A helix-borne phenylalanine, set between two glutamates and a hydrophobic stretch of β-sheet, was the landmark of this site on the target, oligosaccharide biosynthesis protein Alg14.

Target sequence: MKLGLVGSSGGHLTHLYLLKEFWEQEERFWVTFKKEDAVSLLKEERVFWCYFPTNRNIINFFKNAVLAIQILKKEKPDFLVSTGAGAAVPFFYIGRLMGIKLVFIEVYDRIDKPTLTGRLVYPICNCFIVQWEEQKKFYPRAVNLGGIL

Starting 94-residue minibinder: SLEAEEKKLEKRLKKLKKEQEKVRKLQGKYQRLEIALIYNPDDKEIIKKLKELAEEIKKRRKKIKNMIRIIIYLLLDINDLEELQKKKKKKKKQ

Structure prediction before any mutation:
């Protein structure tokens, strides 16, 4: 299987990286922001750099959508995995249009309020994972896997 | 079948919850020993126990992550079976 691992830099990227037992056995590529933490963390990985900032930036949203077409046509992953944030939205929507399976993991610390990214990708995800039963009130089709880390 | 895969999912979720509970109990024991070490900072037996607990917690967390991987693949298989079921319903129309 081939994975696309999509995450904004910082905590979202770190969370996805700490799932190493999940992705280390698979052929994979990463999509994230070109920042010092991401460059250092993913030094030995196949990485594509996407446009940032993504918060309230419609131009970068469309640039990332075009980039998603280019990357996903080239790499042809079996599914995409993301823990958030805004970088995930264009990649997930383009991926859905291309028939790629989508896995999203909602963040641990959002028990009582969904993330914007989670809300935007939930309708199109094949597998939507939450870490608290309370999060199912926002995401009824989600599966609670408890604390993942 | 879809029903068979859903039963596999239920069983694996139950096992995951049990393993997660074991880790939470070990973390609680670890935390209590950390507090005890504050009052006895040179106690080599407490330090040794903390190292042993840290390794056990690490081992079980790796096991949990692998269990989650298996569950995610099973969820994707269930999704595929659900989509196939929808296609069969559409194919029966005129």
């Amino acid at each position: 299987m081939k994975l696309g691992l999509v995450g904004s830099s910082g905590g979202h990227l770190t969370h996805l990286y700490l799932l190493k037992e999940f992705w280390e056995q698979e052929e994979r590529f990463w999509v994230t922001f070109k920042k010092e933490d991401a460059v250092s963390l993913l030094k030995e990985e196949r990485v594509f750099w996407c446009y940032f900032p993504t918060n309230r930036n419609i131009i970068n949203f469309f640039k990332n959508a075009v980039l998603a077409i280019q990357i996903l046509k080239k790499e042809k992953p079996d599914f995409l995995v993301s823990t958030g944030a805004g970088a995930a939205v264009p990649f997930f929507y383009i991926g859905r249009l291309m028939g790629i399976k989508l896995v999203f993991i909602e963040v641990y610390d959002r028990i009582d309020k969904p993330t914007l990214t989670g809300r935007l990708v939930y309708p199109i995800c094949n597998c939507f994972i939450v870490q608290w039963e309370e999060q199912k009130k926002f995401y009824p089709r989600a599966v609670n896997l408890g604390g993942i880390l | 079948s879809l029903e068979a895969e859903e039963k596999k999912l239920e069983k694996r979720l139950k096992k995951l919850k049990k393993e997660q509970e074991k880790v939470r109990k070990l973390q609680g024991k670890y935390q209590r020993l950390e507090i005890a070490l504050i009052y006895n900072p040179d106690d080599k037996e407490i330090i040794k126990k903390l190292k042993e607990l840290a390794e056990e917690i690490k081992k079980r967390r790796k096991k949990i992550k692998n269990m989650i991987r298996i569950i995610i693949y099973l969820l994707l298989d269930i999704n595929d079976l659900e989509e196939l079921q929808k296609k069969k319903k559409k194919k029966k129309k005129q």

All structures here were modelled, and effects on binding were computed from those models, not measured.

That landmark, target Phe22, lay against Arg69 and Ile72 of the binder's second helix, which supplied most of the interface. The first helix added Leu13, Leu16 and Gln20 along the target loop around Leu145. Every substitution below was made in the binder, on the running best, initially the starting design.

## Mutant 1

The pair p.Asn79Asp and p.Lys90His was predicted to be neutral, leaving the running best unchanged. Asp79 turned a hydrogen bond with target Lys101 into a salt bridge and kept its contacts with target Asn126, so the added charge apparently bought little. Position 90 had no steady contact either way.

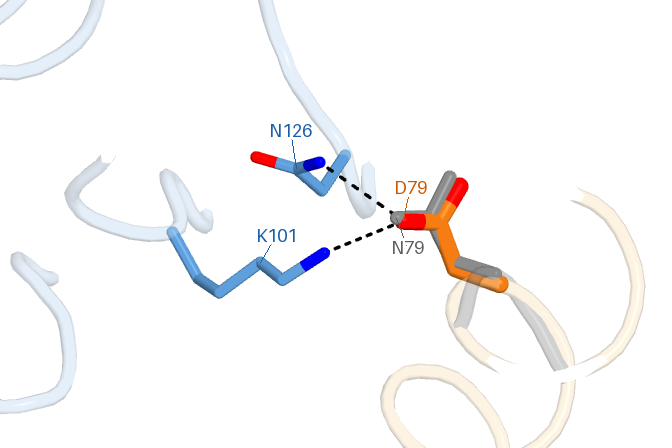
Binder p.Asn79Asp by target Lys101 and Asn126, with the old side chain gray, the new orange and target residues blue. In every panel, a dashed line is a polar contact in that particular model; the description keeps to bonds found in a majority of the models.

## Mutant 2

Together, p.Ile72Phe and p.Asp80Gln were expected to hurt. Ile72 had touched target Phe22, Val103 and Ile129, whereas phenylalanine reached only Phe22, suggesting that the ring fitted the sheet poorly. Gln80 also traded the salt bridge to target Lys101 for packing against target Phe79.

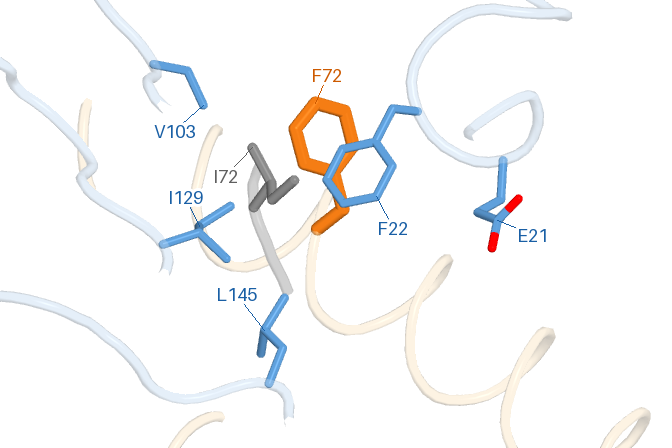
Binder p.Ile72Phe among target Phe22, Val103 and Ile129.

## Mutant 3

Combining p.Arg69Phe and p.Leu76Ser was predicted to be strongly deleterious. No reliable complex emerged, so the new contacts were unknown. Leu76 had covered target Phe79 and Val103, a greasy patch that probably suited a small, polar serine poorly.

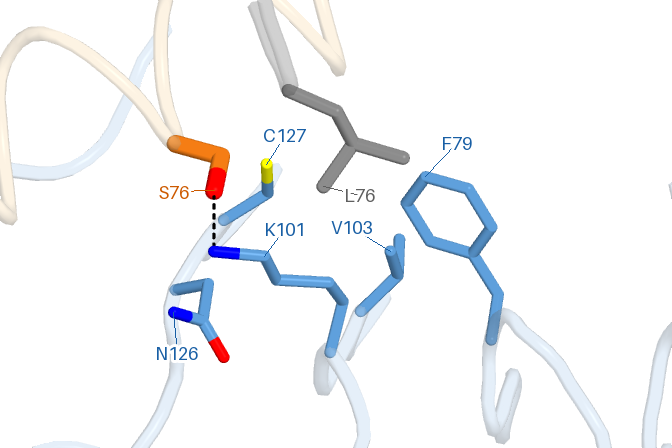
Binder p.Leu76Ser near target Phe79 and Val103.

## Mutant 4

The set p.Leu16Ile, p.Lys65Glu, p.Tyr73Gly and p.Asn79Leu was expected to hurt badly, and the binder could not be placed with confidence. Glu65 may have repelled target Glu21, formerly a salt-bridge partner. Glycine also removed the side chain that had met target Met1, Glu26 and Phe79.

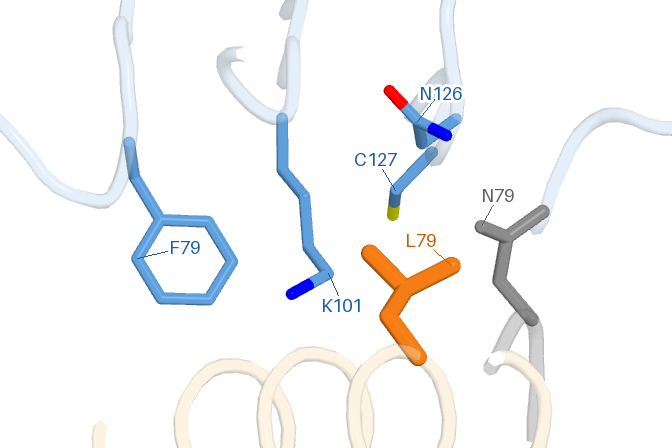
Binder p.Asn79Leu beside target Lys101 and Asn126.

## Mutant 5

With p.Leu16Ile and p.Arg69His, the predicted effect was deleterious. Ile16 only grazed target Leu145, while His69 stayed against target Phe22 and hydrogen-bonded to target Glu26. Looser packing or the lost positive charge could have been responsible.

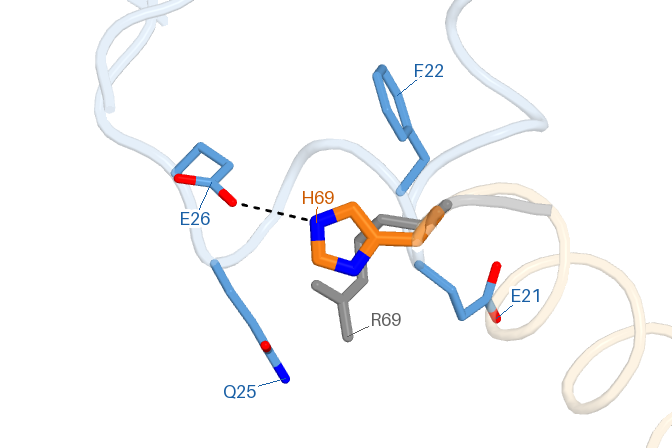
Binder p.Arg69His near target Phe22 and Glu26.

## Mutant 6

Introducing p.Arg61Pro and p.Ile72Thr was expected to hurt. Position 61 lost its hydrogen bond to the target Leu149 backbone, and the smaller Thr72 no longer reached target Ile129. Proline may also have distorted the helix.

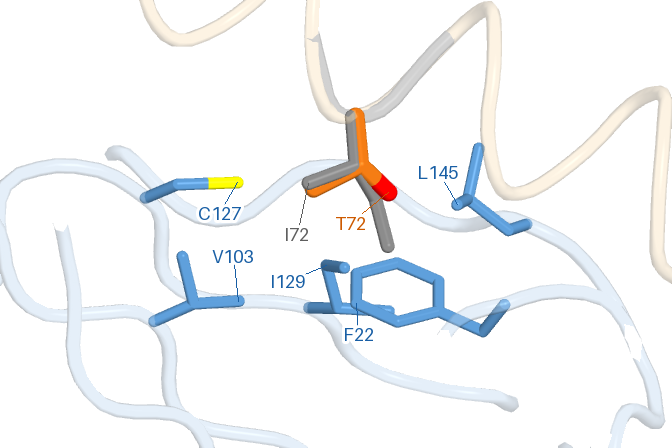
Binder p.Ile72Thr facing target Phe22, Val103 and Ile129.

## Mutant 7

Substitutions p.Leu13Tyr, p.Gln20Leu, p.Leu75Val and p.Asp80Tyr were predicted to be highly deleterious, leaving no trustworthy model. Leucine could not replace Gln20's hydrogen bonds to the target backbone at Leu145 and Gly147, nor tyrosine the salt bridge to target Lys101. Either loss may have contributed.

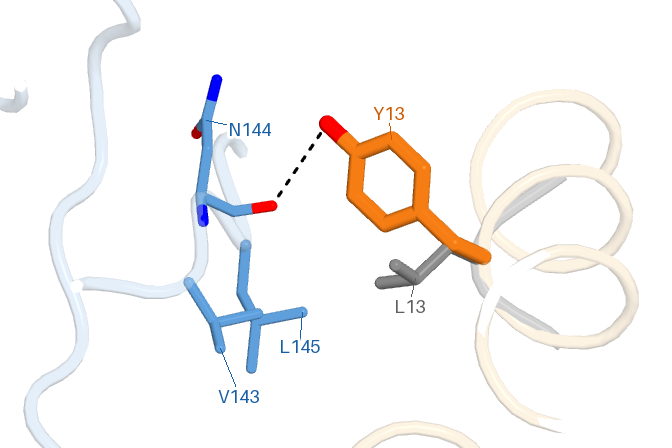
Binder p.Leu13Tyr alongside target Val143, Asn144 and Leu145.

## Mutant 8

The prediction for p.Lys65His with p.Asn79Ser was neutral, and neither was kept. His65 replaced the salt bridge to target Glu21 with a hydrogen bond, touched target Leu19, and bonded to the target backbone at Ile148 instead of Leu18. Ser79 retained only the bond to target Asn126. Gains plausibly offset losses.

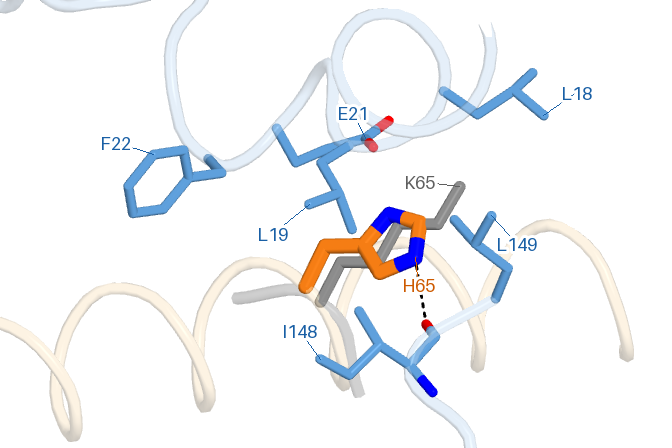
Binder p.Lys65His among target Leu19, Glu21 and Ile148.

## Mutant 9

Jointly, p.Arg61Glu, p.Lys65Arg, p.Arg69Gln and p.Leu75Gly were expected to hurt severely. With no dependable complex to inspect, one suspect was glycine, which destabilizes helices and removed Leu75's cover of target Cys127 and Val143.

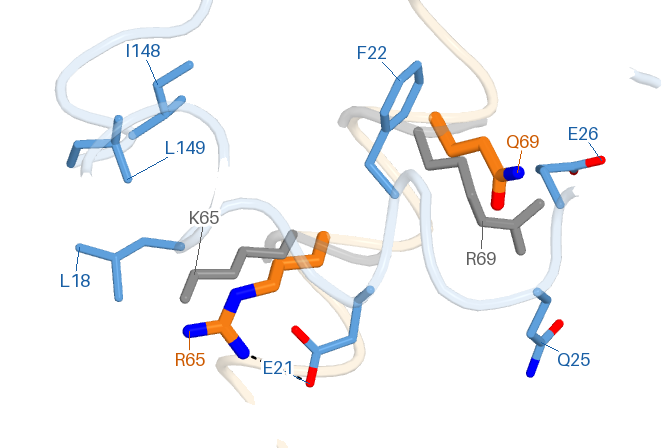
Binder p.Lys65Arg and p.Arg69Gln near target Glu21 and Phe22.

## Mutant 10

For p.Arg61Gln, p.Arg69Gln, p.Leu75Phe and p.Asp80Ala, the prediction was strongly deleterious, and the binder's placement was uncertain. Alanine could not pair with target Lys101, and phenylalanine may have crowded target Cys127 and Val143.

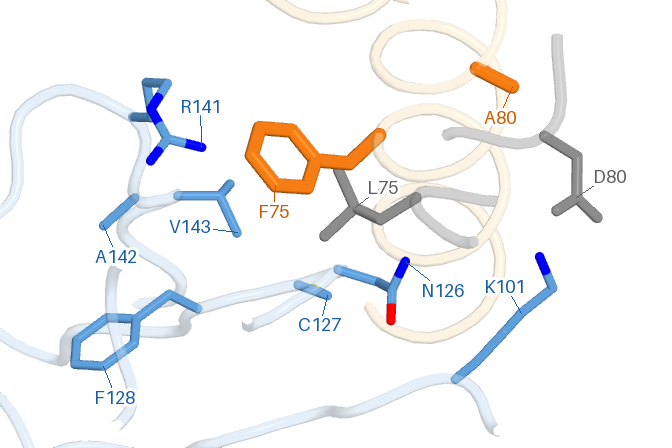
Binder p.Leu75Phe and p.Asp80Ala by target Lys101, Cys127 and Val143.

## Mutant 11

The combination p.Gln20Phe, p.Tyr73Leu, p.Leu76Ile and p.Asn79Ile was expected to hurt greatly and gave no convincing complex. Nonpolar groups replaced side chains that had hydrogen-bonded to the target's Leu145 backbone, Glu26 and Asn126, perhaps removing what oriented the helices.

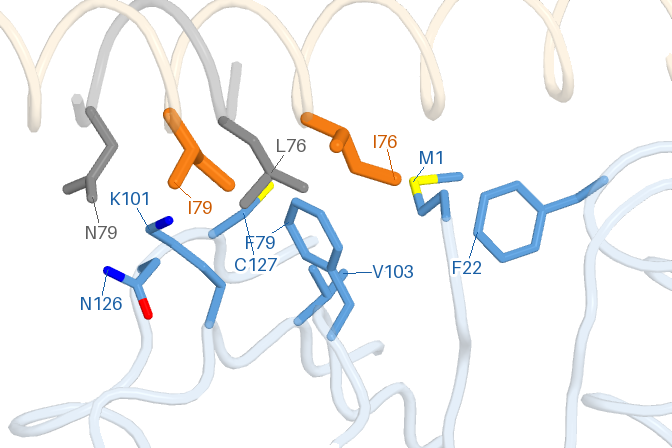
Binder p.Asn79Ile and p.Leu76Ile near target Phe79, Val103 and Asn126.

## Mutant 12

Making p.Leu16Val, p.Gln20Met, p.Lys65Thr and p.Asn79Pro was predicted to be severely deleterious. The binding mode was unresolved, but threonine could not keep the salt bridge to target Glu21, and proline probably strained the second helix.

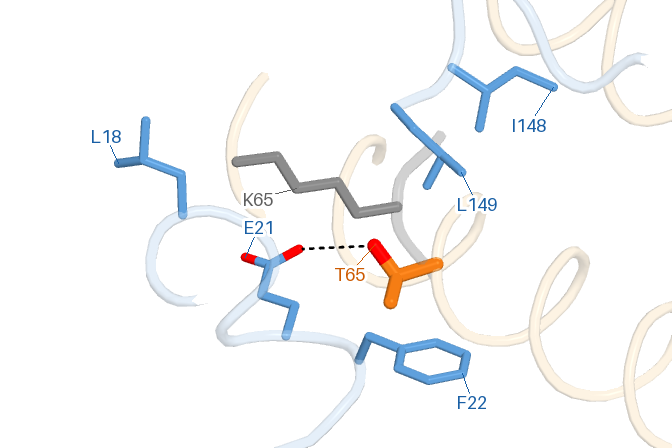
Binder p.Lys65Thr beside target Leu18 and Glu21.

## Mutant 13

As a group, p.Leu16Thr, p.Leu75Gly, p.Asn79Asp and p.Asp80Ser were expected to hurt badly, with no credible docking. Asp79 had been tolerated earlier, which pointed toward the loss of the leucines or of Asp80's salt bridge.

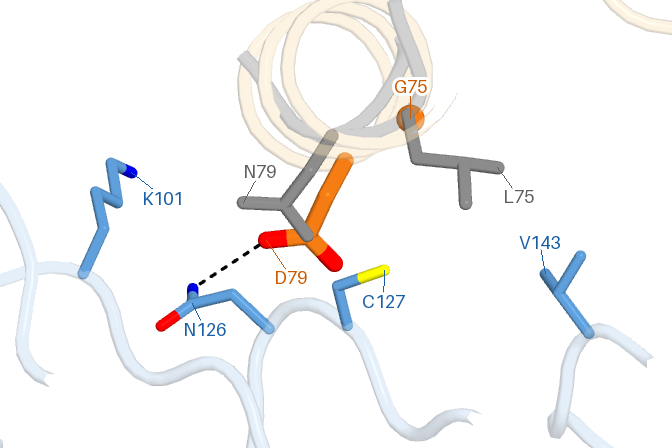
Binder p.Asn79Asp and p.Leu75Gly by target Asn126, Cys127 and Val143.

## Mutant 14

Pairing p.Leu13Gln with p.Leu75Glu was predicted to be deleterious. Gln13 merely brushed the target loop at Val143. Glu75 still lay against target Cys127 and Val143, but a carboxylate on that nonpolar surface probably paid a desolvation cost.

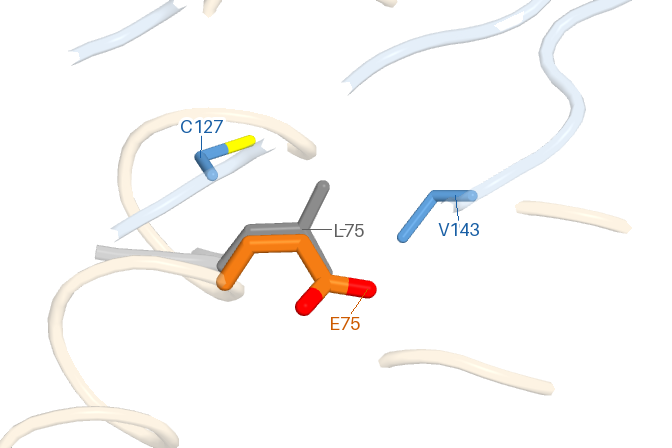
Binder p.Leu75Glu facing target Cys127 and Val143.

## Mutant 15

The substitutions p.Arg69Ile and p.Ile71Trp were expected to hurt greatly. The original residues had rested on target Phe22 and Leu145, respectively. Tryptophan may have been too bulky there, but without a reliable model the cause stayed open.

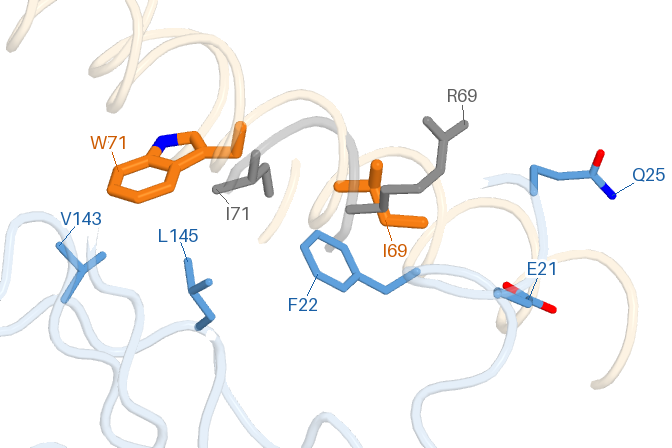
Binder p.Arg69Ile and p.Ile71Trp near target Phe22 and Leu145.

## Mutant 16

Together, p.Asn66Arg, p.Ile68Trp, p.Asn79Asp and p.Glu83Lys were predicted to be beneficial, and all entered the running best. Trp68 kept the contacts with target Leu145 and Ile148 and extended to target Ile105 and Ile129, apparently filling spare hydrophobic space. Arg66 newly touched target Glu21, and Arg69 gained a salt bridge to target Glu26.

However, Asp79 engaged target Asn126 but not Lys101, Lys83 sat near the like-charged target Arg96, and Gln20 lost its bond to target Gly147. Tryptophan was a plausible contributor to the gain, though no mutant isolated it.

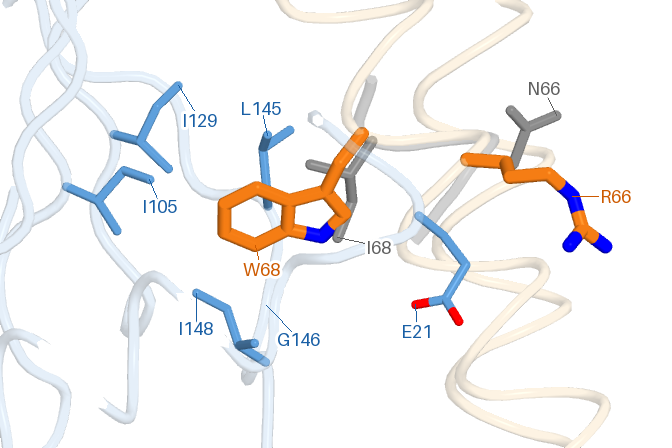
Binder p.Ile68Trp and p.Asn66Arg among target Glu21, Ile105, Ile129 and Leu145.

## Mutant 17

Adding p.Gln20Asn and p.Arg69Lys was expected to help, and both were kept. Asn20 preserved the hydrogen bond to the target Leu145 backbone. Lys69 gave up arginine's bond to target Gln25 but stayed on target Phe22 and packed against its salt-bridge partner, target Glu26. Arg61 gained a backbone bond to target Ile148. The shorter side chains may have fitted more snugly, but their effects could not be separated.

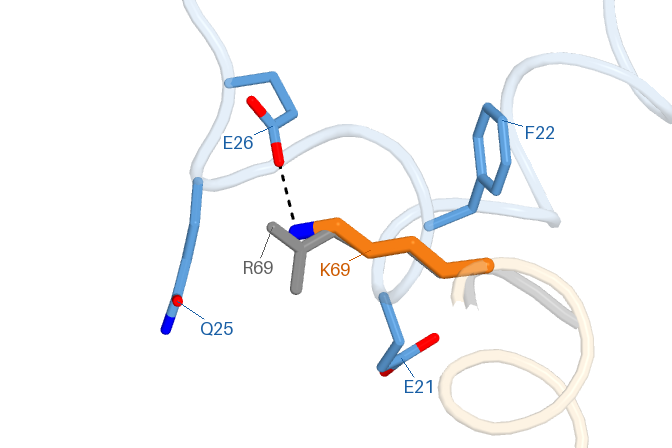
Binder p.Arg69Lys beside target Phe22, Gln25 and Glu26.

## The overall best

Mutant 17, carrying p.Gln20Asn, p.Asn66Arg, p.Ile68Trp, p.Arg69Lys, p.Asn79Asp and p.Glu83Lys, was predicted to be far better than the start, with a confidently modelled interface.

Final sequence: SLEAEEKKLEKRLKKLKKENEKVRKLQGKYQRLEIALIYNPDDKEIIKKLKELAEEIKKRRKKIKRMWKIIIYLLLDIDDLEKLQKKKKKKKKQ

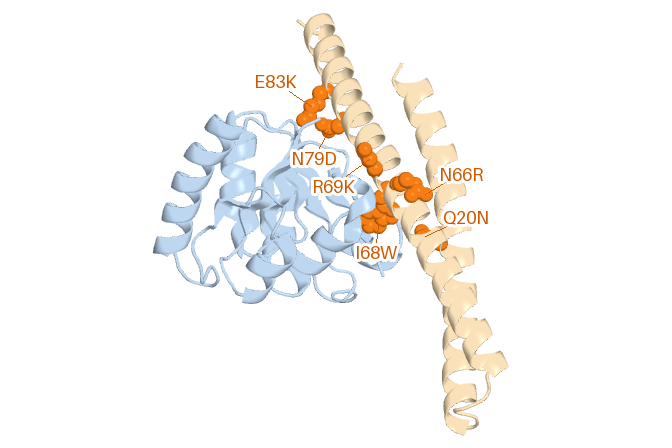
The final complex, with the target pale blue, the binder pale orange and side chains that differ from the start as orange spheres.

The predictions favored a hydrophobic binder core: a large aromatic at 68 reaching target Ile105 and Ile129, isoleucines at 71 and 72, and leucines at 13, 16, 75 and 76. Around it, they favored positive residues at 65 and 69 facing target Glu21 and Glu26, Tyr73 bonding to target Glu26, an acid at 80 for target Lys101, and hydrogen-bond donors at 20 and 61 for the target backbone. Binder position 79 accepted asparagine, aspartate or serine, and 65 tolerated histidine.

Since substitutions always came in groups, the cautions were inferences too. The predictions argued against polar or charged residues in the core, larger rings at 71, 72 or 75, nonpolar replacements for the rim's hydrogen-bonding residues, and glycine or proline in the second helix.